The target is a HicB-like antitoxin domain from Bacillota, a member of a family whose proteins neutralize partner toxins in bacterial toxin-antitoxin systems. The binder is an antibody Fv, one VH and one VL domain, and residues are numbered sequentially along each chain. All structures and binding effects described here are computed; none has been measured.

Target sequence: MKIGYYAIFDYNEYDEKEEAYGISISFPDIPECISCARSEEEGLLMAQEALKLNTLTMQVYELPKMTPLKDINLKDNEKAFFISYNTEDIDLSEFTFYDDEGNVIFLQRK

Starting design, VH then VL: VH: QVQLKESGPGILQPSQTLSLTCSFSGFPPLIPAMIISWIRQPSGKGLEWLAHILLAGFKYYNPSLKSRLKISKDTSNNQVFLKITSVDTADTATYYCVQSPFDYWGQGTSVTVSS VL: DIVLTQSPGSLAVSLGQRATISCRASESVTSSGTSYVHWYQQKPGQPPKLLIYRSSYRASGIPDRFSGSGSRTDFTLTINPVEADDVATYYCQQVKKKPLTFGAGTKLEIK

In the starting model, the two domains divide the target's surface between them. VH covers a largely greasy area. Its Ile35, Leu54 and Tyr60 lie against target Ile34 on a strand, Pro32 and Ala33 meet the helix carrying target Met46, Glu49 and Ala50, and Ile31, Pro101 and Phe102 gather around target Leu53. VL works on a more polar area. Its Ser32 and Tyr36 hydrogen-bond to target Asp29 in a loop, His38 reaches target Glu32, and Arg54 forms a salt bridge with target Glu62. This design is the first reference; each step below changes the current reference and is compared with it.

The first step pairs D103E in VH with Y36R in VL. VH Asp103 only grazes target Lys110, while VL Tyr36 hydrogen-bonds to the backbone of target Asp29 and lies against target Pro31. Together the substitutions are predicted to be very harmful, and the reference is kept. The modelled complex no longer offers a dependable placement, so no new contacts can be read. A plausible factor is the exchange of an aromatic ring for a long charged chain beside Pro31, though the pair is not separated.

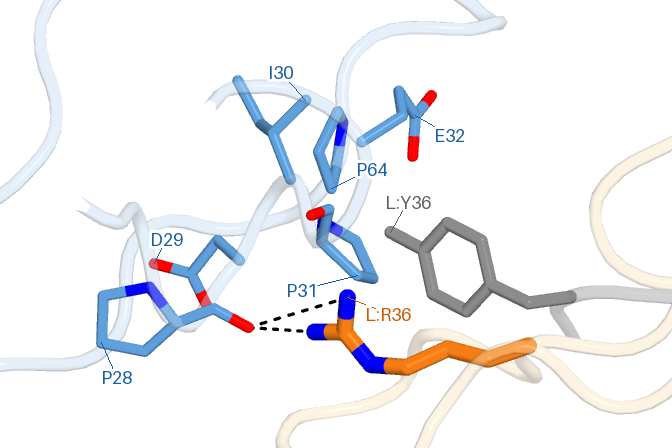
Y36R in VL, with the old side chain in gray, the new one in orange and target residues, including Asp29, Pro31 and Glu32, in blue. Dashes in these pictures mark polar contacts in a single prediction; some don't hold up in repeat predictions, and the text doesn't count them.

The next step combines G57L in VH with Y36K in VL. VH Gly57 sits in CDR-H2 at the edge of the interface, just within reach of target Glu19; VL Tyr36 has the contacts already described. The pair scores far below the reference, which stands. Again the binder's position cannot be trusted. Lysine, like arginine, gives up the aromatic ring, and leucine adds bulk where there was no side chain; either could contribute.

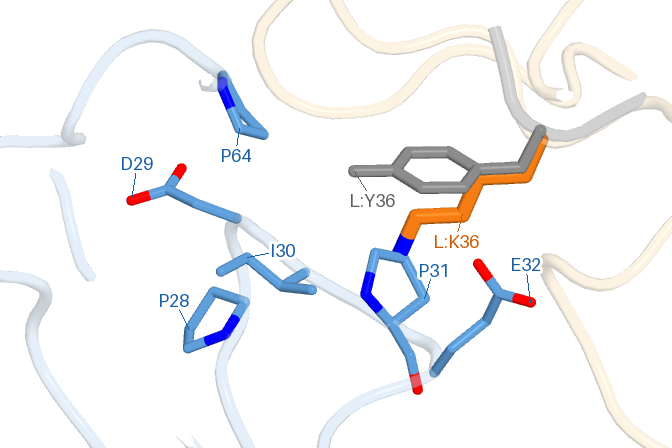
Y36K in VL, laid onto the earlier design's pose, near target Asp29, Pro31 and Glu32.

Three substitutions follow together: Y61M and D103S in VH, and S32E in VL. VH Tyr61 has no steady contact with the target, and VH Asp103 has only its marginal one. VL Ser32 hydrogen-bonds to target Asp29 and Thr67. The predicted effect is strongly negative, and the reference does not change. With no reliable pose, the cause stays open, but a glutamate at VL 32 would bring negative charge towards the target's own Asp29, a likely source of repulsion.

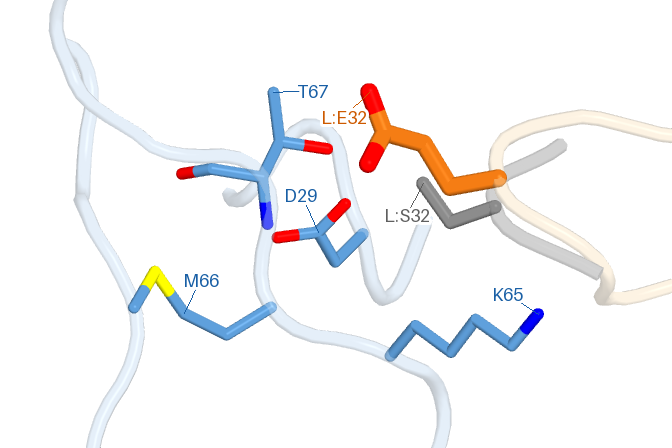
S32E in VL, laid onto the earlier design's pose, with target Asp29, Lys65 and Thr67.

The following step makes one change, F58A in VH. Phe58, in CDR-H2, lies against target Glu13 and Cys36. The substitution is predicted to boost binding by a large margin, and the design carrying it becomes the reference. Ala58 still touches target Cys36 but leaves Glu13, and neighbouring VH Leu54 now reaches Cys36 too. Because F58A acts alone, the gain is its own; the likely reason is that a smaller side chain lets its surroundings fit more closely.

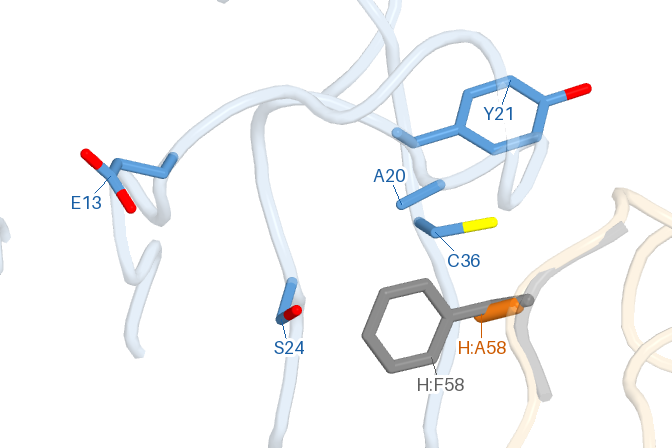
F58A in VH, with target Glu13, Tyr21 and Cys36 nearby.

Next come Y104P in VH and R54K in VL. VH Tyr104, in CDR-H3, rests on target Leu107 and Lys110. VL Arg54 pairs with target Glu62, although target Arg109, of like charge, is close. The two changes together are predicted to diminish binding severely, so the reference remains. No believable arrangement emerges. Lysine keeps the positive charge, so loss of charge is not the explanation; the loss of tyrosine's ring at VH 104 may matter more, but the step cannot show it.

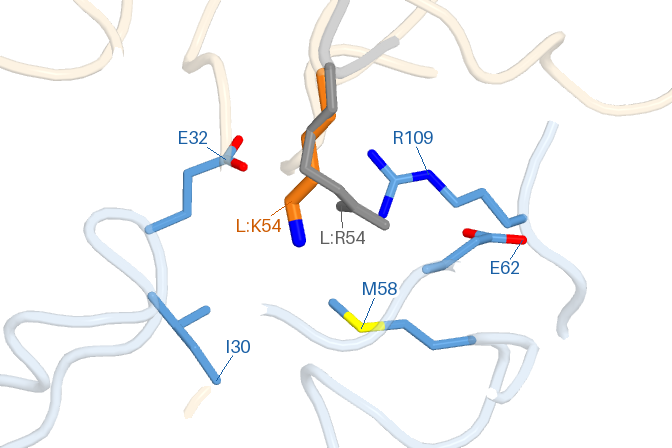
R54K in VL, laid onto the earlier design's pose, with target Glu32, Glu62 and Arg109.

A step wholly within CDR-L1 of VL joins S32G, Y36F and H38Q. Ser32 hydrogen-bonds to target Asp29 and Thr67 and also pairs backbone to backbone with target Lys65. Tyr36 holds the Asp29 backbone and touches Pro31, and His38 hydrogen-bonds to target Glu32. The trio scores far below the reference and is not carried forward. Here the pose is readable: Phe36 keeps Pro31 but loses its hydrogen bond, Gln38 no longer engages Glu32, and VL Arg54 swings its salt bridge from Glu62 to Glu32. The probable reason is the combined loss of polar contacts.

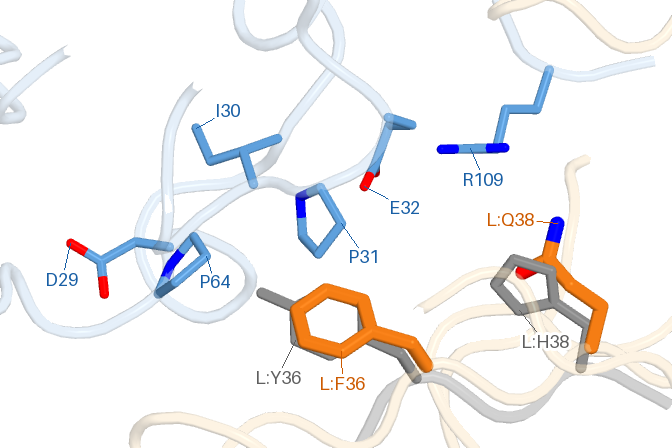
Y36F and H38Q in VL, with target Asp29, Pro31, Glu32 and Arg109.

S32G in VL is then tried by itself, removing the side chain that hydrogen-bonds to target Asp29 and Thr67. It is predicted to be harmless, level with the reference, which is left as it was. Gly32 retains only a marginal contact with target Lys65. The serine's hydrogen bonds therefore seem to add little, perhaps because water can satisfy the same polar groups. It also suggests that the previous trio's large loss needs Y36F, H38Q or the combination.

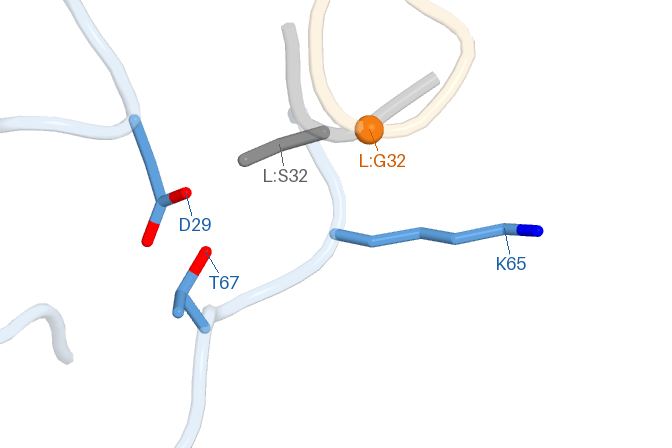
S32G in VL, with target Asp29, Lys65 and Thr67.

The next set is I31Y and L54G in VH with Y57W in VL. VH Ile31 fills a space against target Leu53 and Phe95. VH Leu54 covers target Ile34, Ser35 and Cys36. VL Tyr57 hydrogen-bonds to the backbone of target Tyr61 and also touches Glu62. The predicted effect is heavily negative, and the reference holds. The complex loses its defined placement. Glycine at VH 54 removes a whole hydrophobic side chain from the strand, which is a reasonable suspect among three.

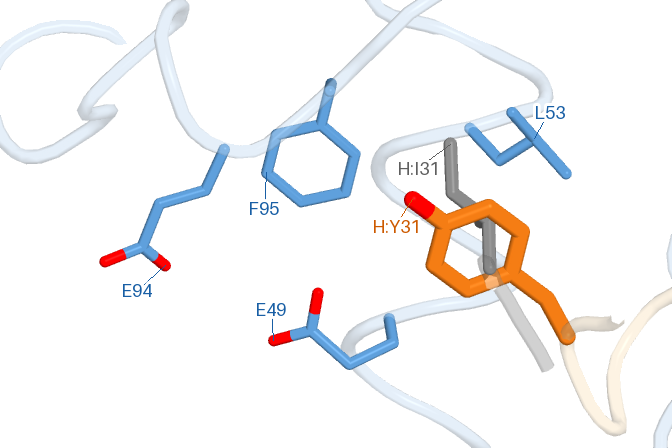
I31Y in VH, with target Glu49, Leu53, Glu94 and Phe95.

Two VL substitutions come next, Y36H and Y53F. Tyr36 has its hydrogen bond to the Asp29 backbone and its contact with Pro31; Tyr53 hydrogen-bonds to target Glu62 and lies along Arg109. The pair scores neither clearly above nor below the reference, which is retained. His36 still rests on Pro31, and Phe53 touches Glu62 and Lys110, yet both hydrogen bonds are gone. New contacts elsewhere, including VH Gln1 with target Asp99, may offset them. At VL 36, then, losing that hydrogen bond is not always costly.

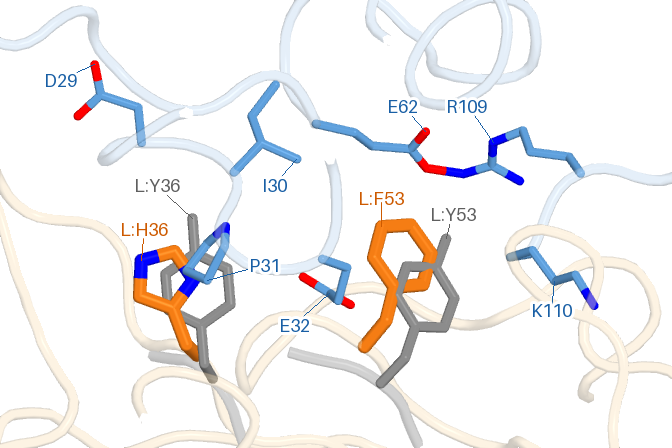
Y36H and Y53F in VL, with target Asp29, Pro31, Glu62 and Arg109.

G26M and L54Y, both in VH, are now combined. Gly26 skims target Phe97, while Leu54 lies over target Ile34, Ser35 and Cys36. Binding is predicted to fall sharply, and the reference is unchanged. The model cannot settle where the binder goes. Tyrosine is larger and more polar than leucine, so it may not fit the space over the strand, but the added methionine could equally be at fault.

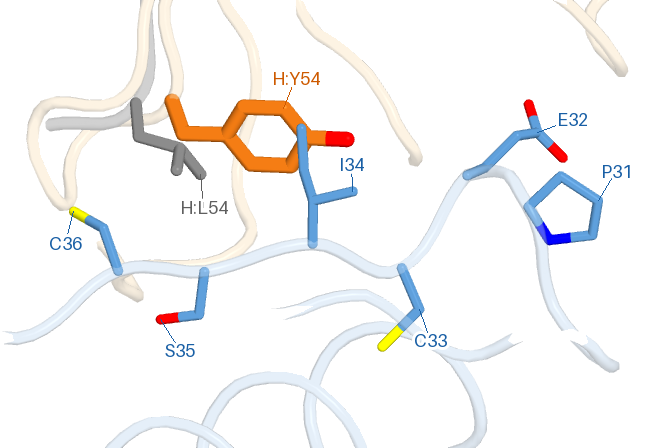
L54Y in VH, laid onto the earlier design's pose, over target Ile34, Ser35 and Cys36.

Another pairing sets G57I in VH beside Y36F in VL. VH Gly57 brushes target Glu19, Tyr21 and Cys36, and VL Tyr36 keeps its usual contacts with Asp29 and Pro31. This combination is predicted to be very harmful, leaving the reference in place. Its pose is not dependable. The branched isoleucine may be too bulky for a spot held by glycine; Y36F cannot be cleared, as it has now appeared in two poor combinations.

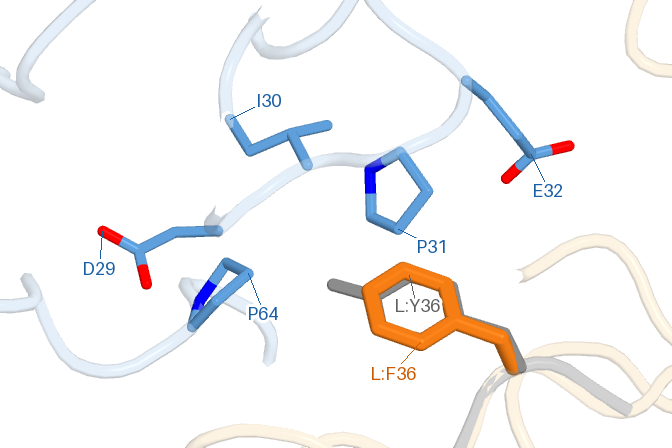
Y36F in VL, laid onto the earlier design's pose, near target Asp29, Pro31 and Glu32.

A triple substitution follows: P28S in VH, with S31A and S32G in VL. VH Pro28 lies on target Phe97. VL Ser31 barely reaches target Pro28, and VL Ser32 has its hydrogen bonds to Asp29 and Thr67. The predicted effect is positive, and this design becomes the reference. Ala31 now rests on target Asp29 and Pro31, Gly32 keeps its backbone pairing with Lys65, and VH Ser28 is left with only slight contact. S32G alone made no difference, so the gain probably involves another change or the combination; alanine's nonpolar contact with Pro31 is one candidate.

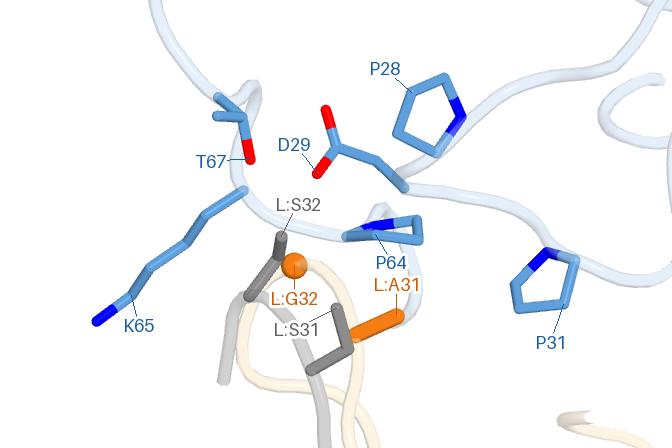
S31A and S32G in VL, with target Asp29, Pro31, Lys65 and Thr67.

P101D and D103E in VH are next joined by Y57D in VL. VH Pro101 sits against target Leu53 and Asn54, VH Asp103 is peripheral near Lys110, and VL Tyr57 holds the Tyr61 backbone and touches Glu62. The set scores far below the reference, which is kept. No interface can be read with confidence. Two new aspartates may explain it, one placed by greasy Leu53 and the other by Glu62, whose negative charge it shares.

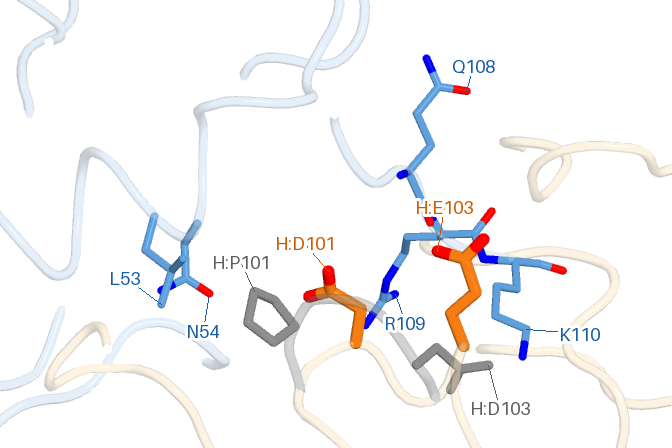
P101D and D103E in VH, laid onto the earlier design's pose, with target Leu53, Asn54 and Lys110.

The next step takes P32L in VH and T30D in VL. VH Pro32 touches target Met46 and Glu49 on the helix; VL Thr30 has no steady contact. Together they are predicted to be helpful, and the design carrying both is the new reference. Leu32 rests on Met46, VL Asp30 still touches nothing steadily, and the binder shifts: VH Gln3 meets target Tyr98, Pro29 meets Phe95 and Leu30 meets Glu49. Leucine's greasy fit to methionine is the likeliest contributor, though T30D is not tested apart.

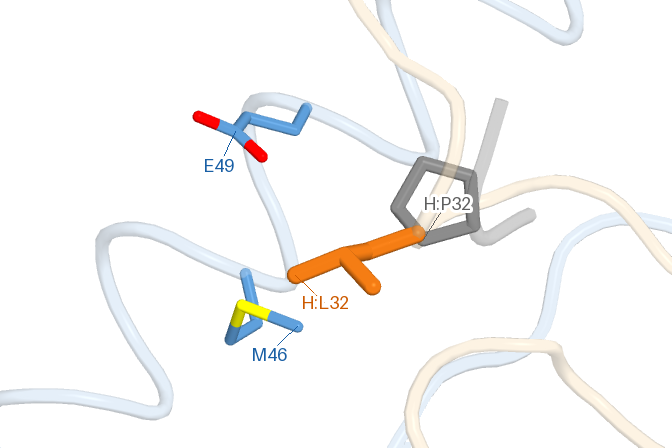
P32L in VH, with target Met46 and Glu49.

P29T and L30R then alter the same VH loop. Pro29 lies on target Glu94 and Phe95, and Leu30 touches Glu49, Lys52, Leu53 and Phe95. Despite those contacts, the change is predicted to be neutral, and the reference stays. Thr29 has no steady partner and Arg30 hardly meets Glu49, but VH Gln1 and Gly26 gain backbone hydrogen bonds with target Tyr98 and Val2 returns to Phe97. These gains may balance the losses.

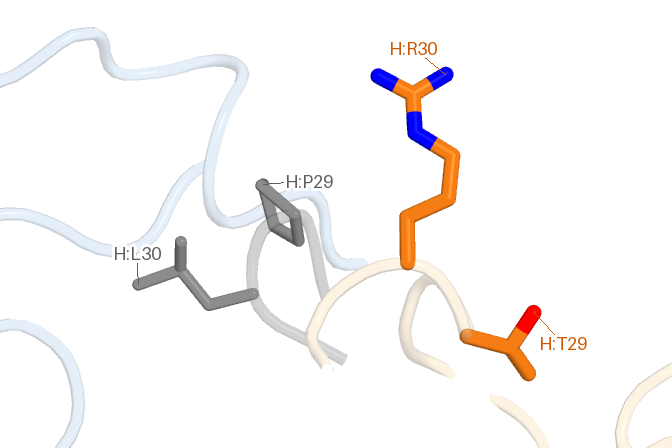
P29T and L30R in VH, with the old binder laid onto the new pose and no target residue close enough to be drawn.

L54Q and Y104G, again both in VH, come next. Leu54 covers Ile34, Ser35 and Cys36, while Tyr104 now hydrogen-bonds to the backbone of target Tyr98 and lies against it. The pair is predicted to diminish binding, and the reference is not replaced. Gln54 gains a hydrogen bond to the Ile34 backbone but leaves Cys36; Gly104 touches nothing steadily, and VH Leu32 loses Met46. One new hydrogen bond probably does not repay the lost nonpolar and aromatic contact.

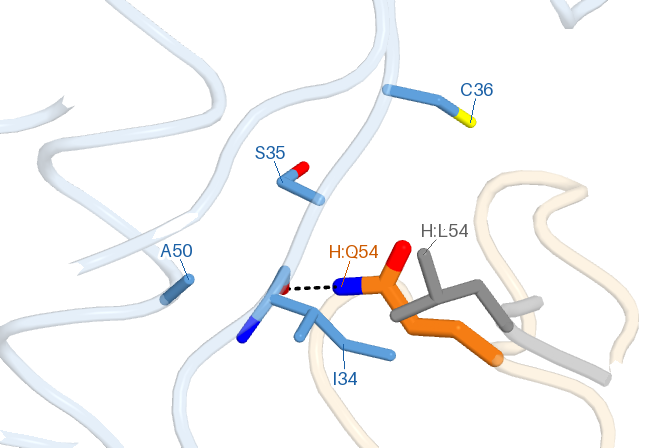
L54Q in VH, with target Ile34, Ser35, Cys36 and Ala50.

Two larger side chains are introduced in VH by A33I and P101F. Ala33 nestles against target Ala50 and Leu53, and Pro101 against Leu53. The design scores below the reference, which remains. Ile33 reaches Met46, Glu49 and Leu53, and Phe101 touches Leu53 and Asn54, but the binder shifts and VH Gln3, Pro29 and Leu30 lose Tyr98, Phe95 and Glu49. The added bulk may push the domain out of its better seat.

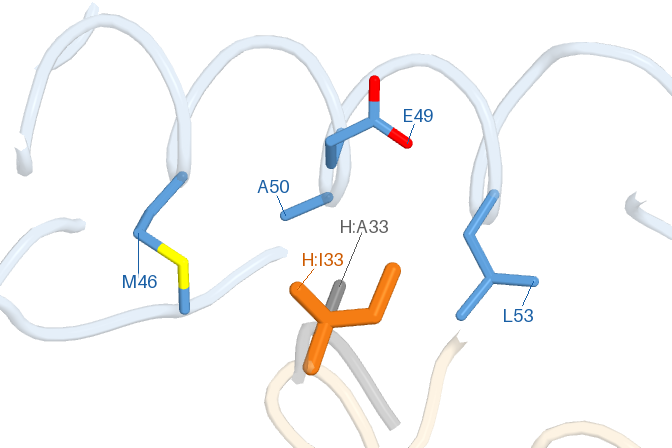
A33I in VH, with target Met46, Glu49, Ala50 and Leu53.

A56T and P101R, also in VH, are tried together. Ala56 just brushes target Tyr21, Cys36 and Met46; Pro101 rests on Leu53. The predicted effect is strongly negative, and the reference is kept. Thr56 gains a hydrogen bond from its backbone to Tyr21 and Arg101 touches Leu53 and Asn54, yet VH Gln3 and Pro29 lose Tyr98, Glu94 and Phe95. A charged chain beside Leu53 is a poor match in polarity, a possible reason that the step does not isolate.

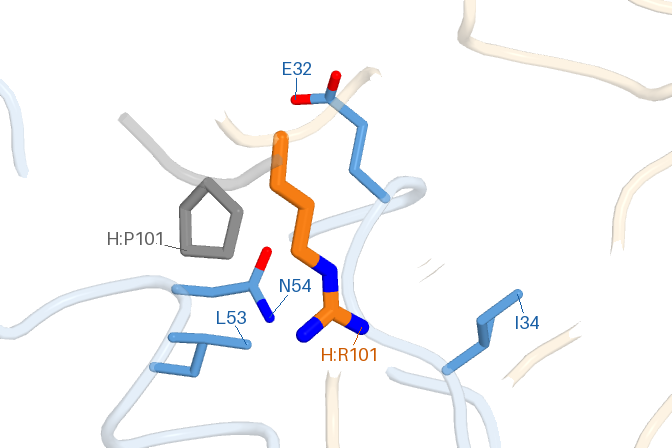
P101R in VH, with target Glu32, Ile34, Leu53 and Asn54.

The best design overall is therefore the one formed with P32L and T30D. It carries F58A, P28S and P32L in VH and T30D, S31A and S32G in VL, and is predicted to bind far better than the starting design.

Final design, VH then VL: VH: QVQLKESGPGILQPSQTLSLTCSFSGFSPLILAMIISWIRQPSGKGLEWLAHILLAGAKYYNPSLKSRLKISKDTSNNQVFLKITSVDTADTATYYCVQSPFDYWGQGTSVTVSS VL: DIVLTQSPGSLAVSLGQRATISCRASESVDAGGTSYVHWYQQKPGQPPKLLIYRSSYRASGIPDRFSGSGSRTDFTLTINPVEADDVATYYCQQVKKKPLTFGAGTKLEIK

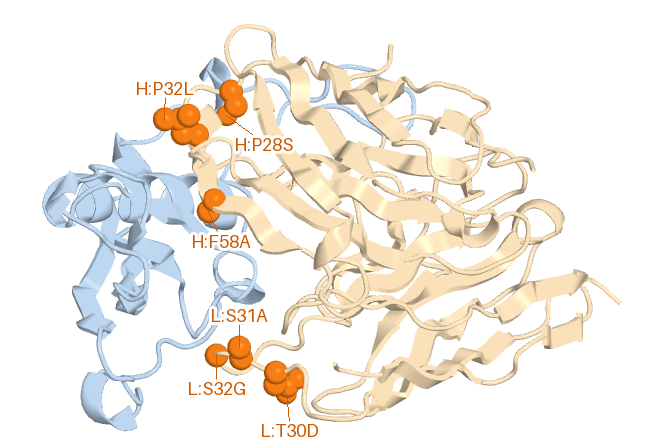
The whole final complex, with the target in pale blue, the binder in pale orange and the side chains that differ from the start as orange spheres.

What the predictions favor is a VH that is greasy and closely fitted. The clearest lesson is at VH 58, where alanine alone far outscores phenylalanine beside Cys36. At VH 54, leucine suits the strand from Ile34 to Cys36; glycine, tyrosine and glutamine all appear in losing combinations. VH 32 appears to want a nonpolar side chain for Met46, and leucine is in the best design. Near Leu53, small Ala33 and compact Pro101 are the safer choices: isoleucine at 33, and aspartate, phenylalanine or arginine at 101, all come with losses, though never alone. VH 104 seems to need its tyrosine, since proline and glycine both accompany declines. VH 29 and 30 are more forgiving.

VL needs polar and aromatic groups in the right places. Arg54 offers a positive charge to Glu62, Lys49 does the same for Asp100 in the final model, His38 hydrogen-bonds to Glu32, and Tyr57 holds the Tyr61 backbone. At VL 36 an aromatic ring on Pro31 looks useful but not sufficient: histidine is tolerated alongside Y53F, whereas phenylalanine, lysine and arginine occur only in combinations that fail badly. VL 32 can be glycine at no predicted cost, while glutamate there, close to Asp29, is best avoided. So too, on present evidence, are bulky residues at VH Gly57 and new negative charge near Glu62, with the caution that these changes were never tested singly.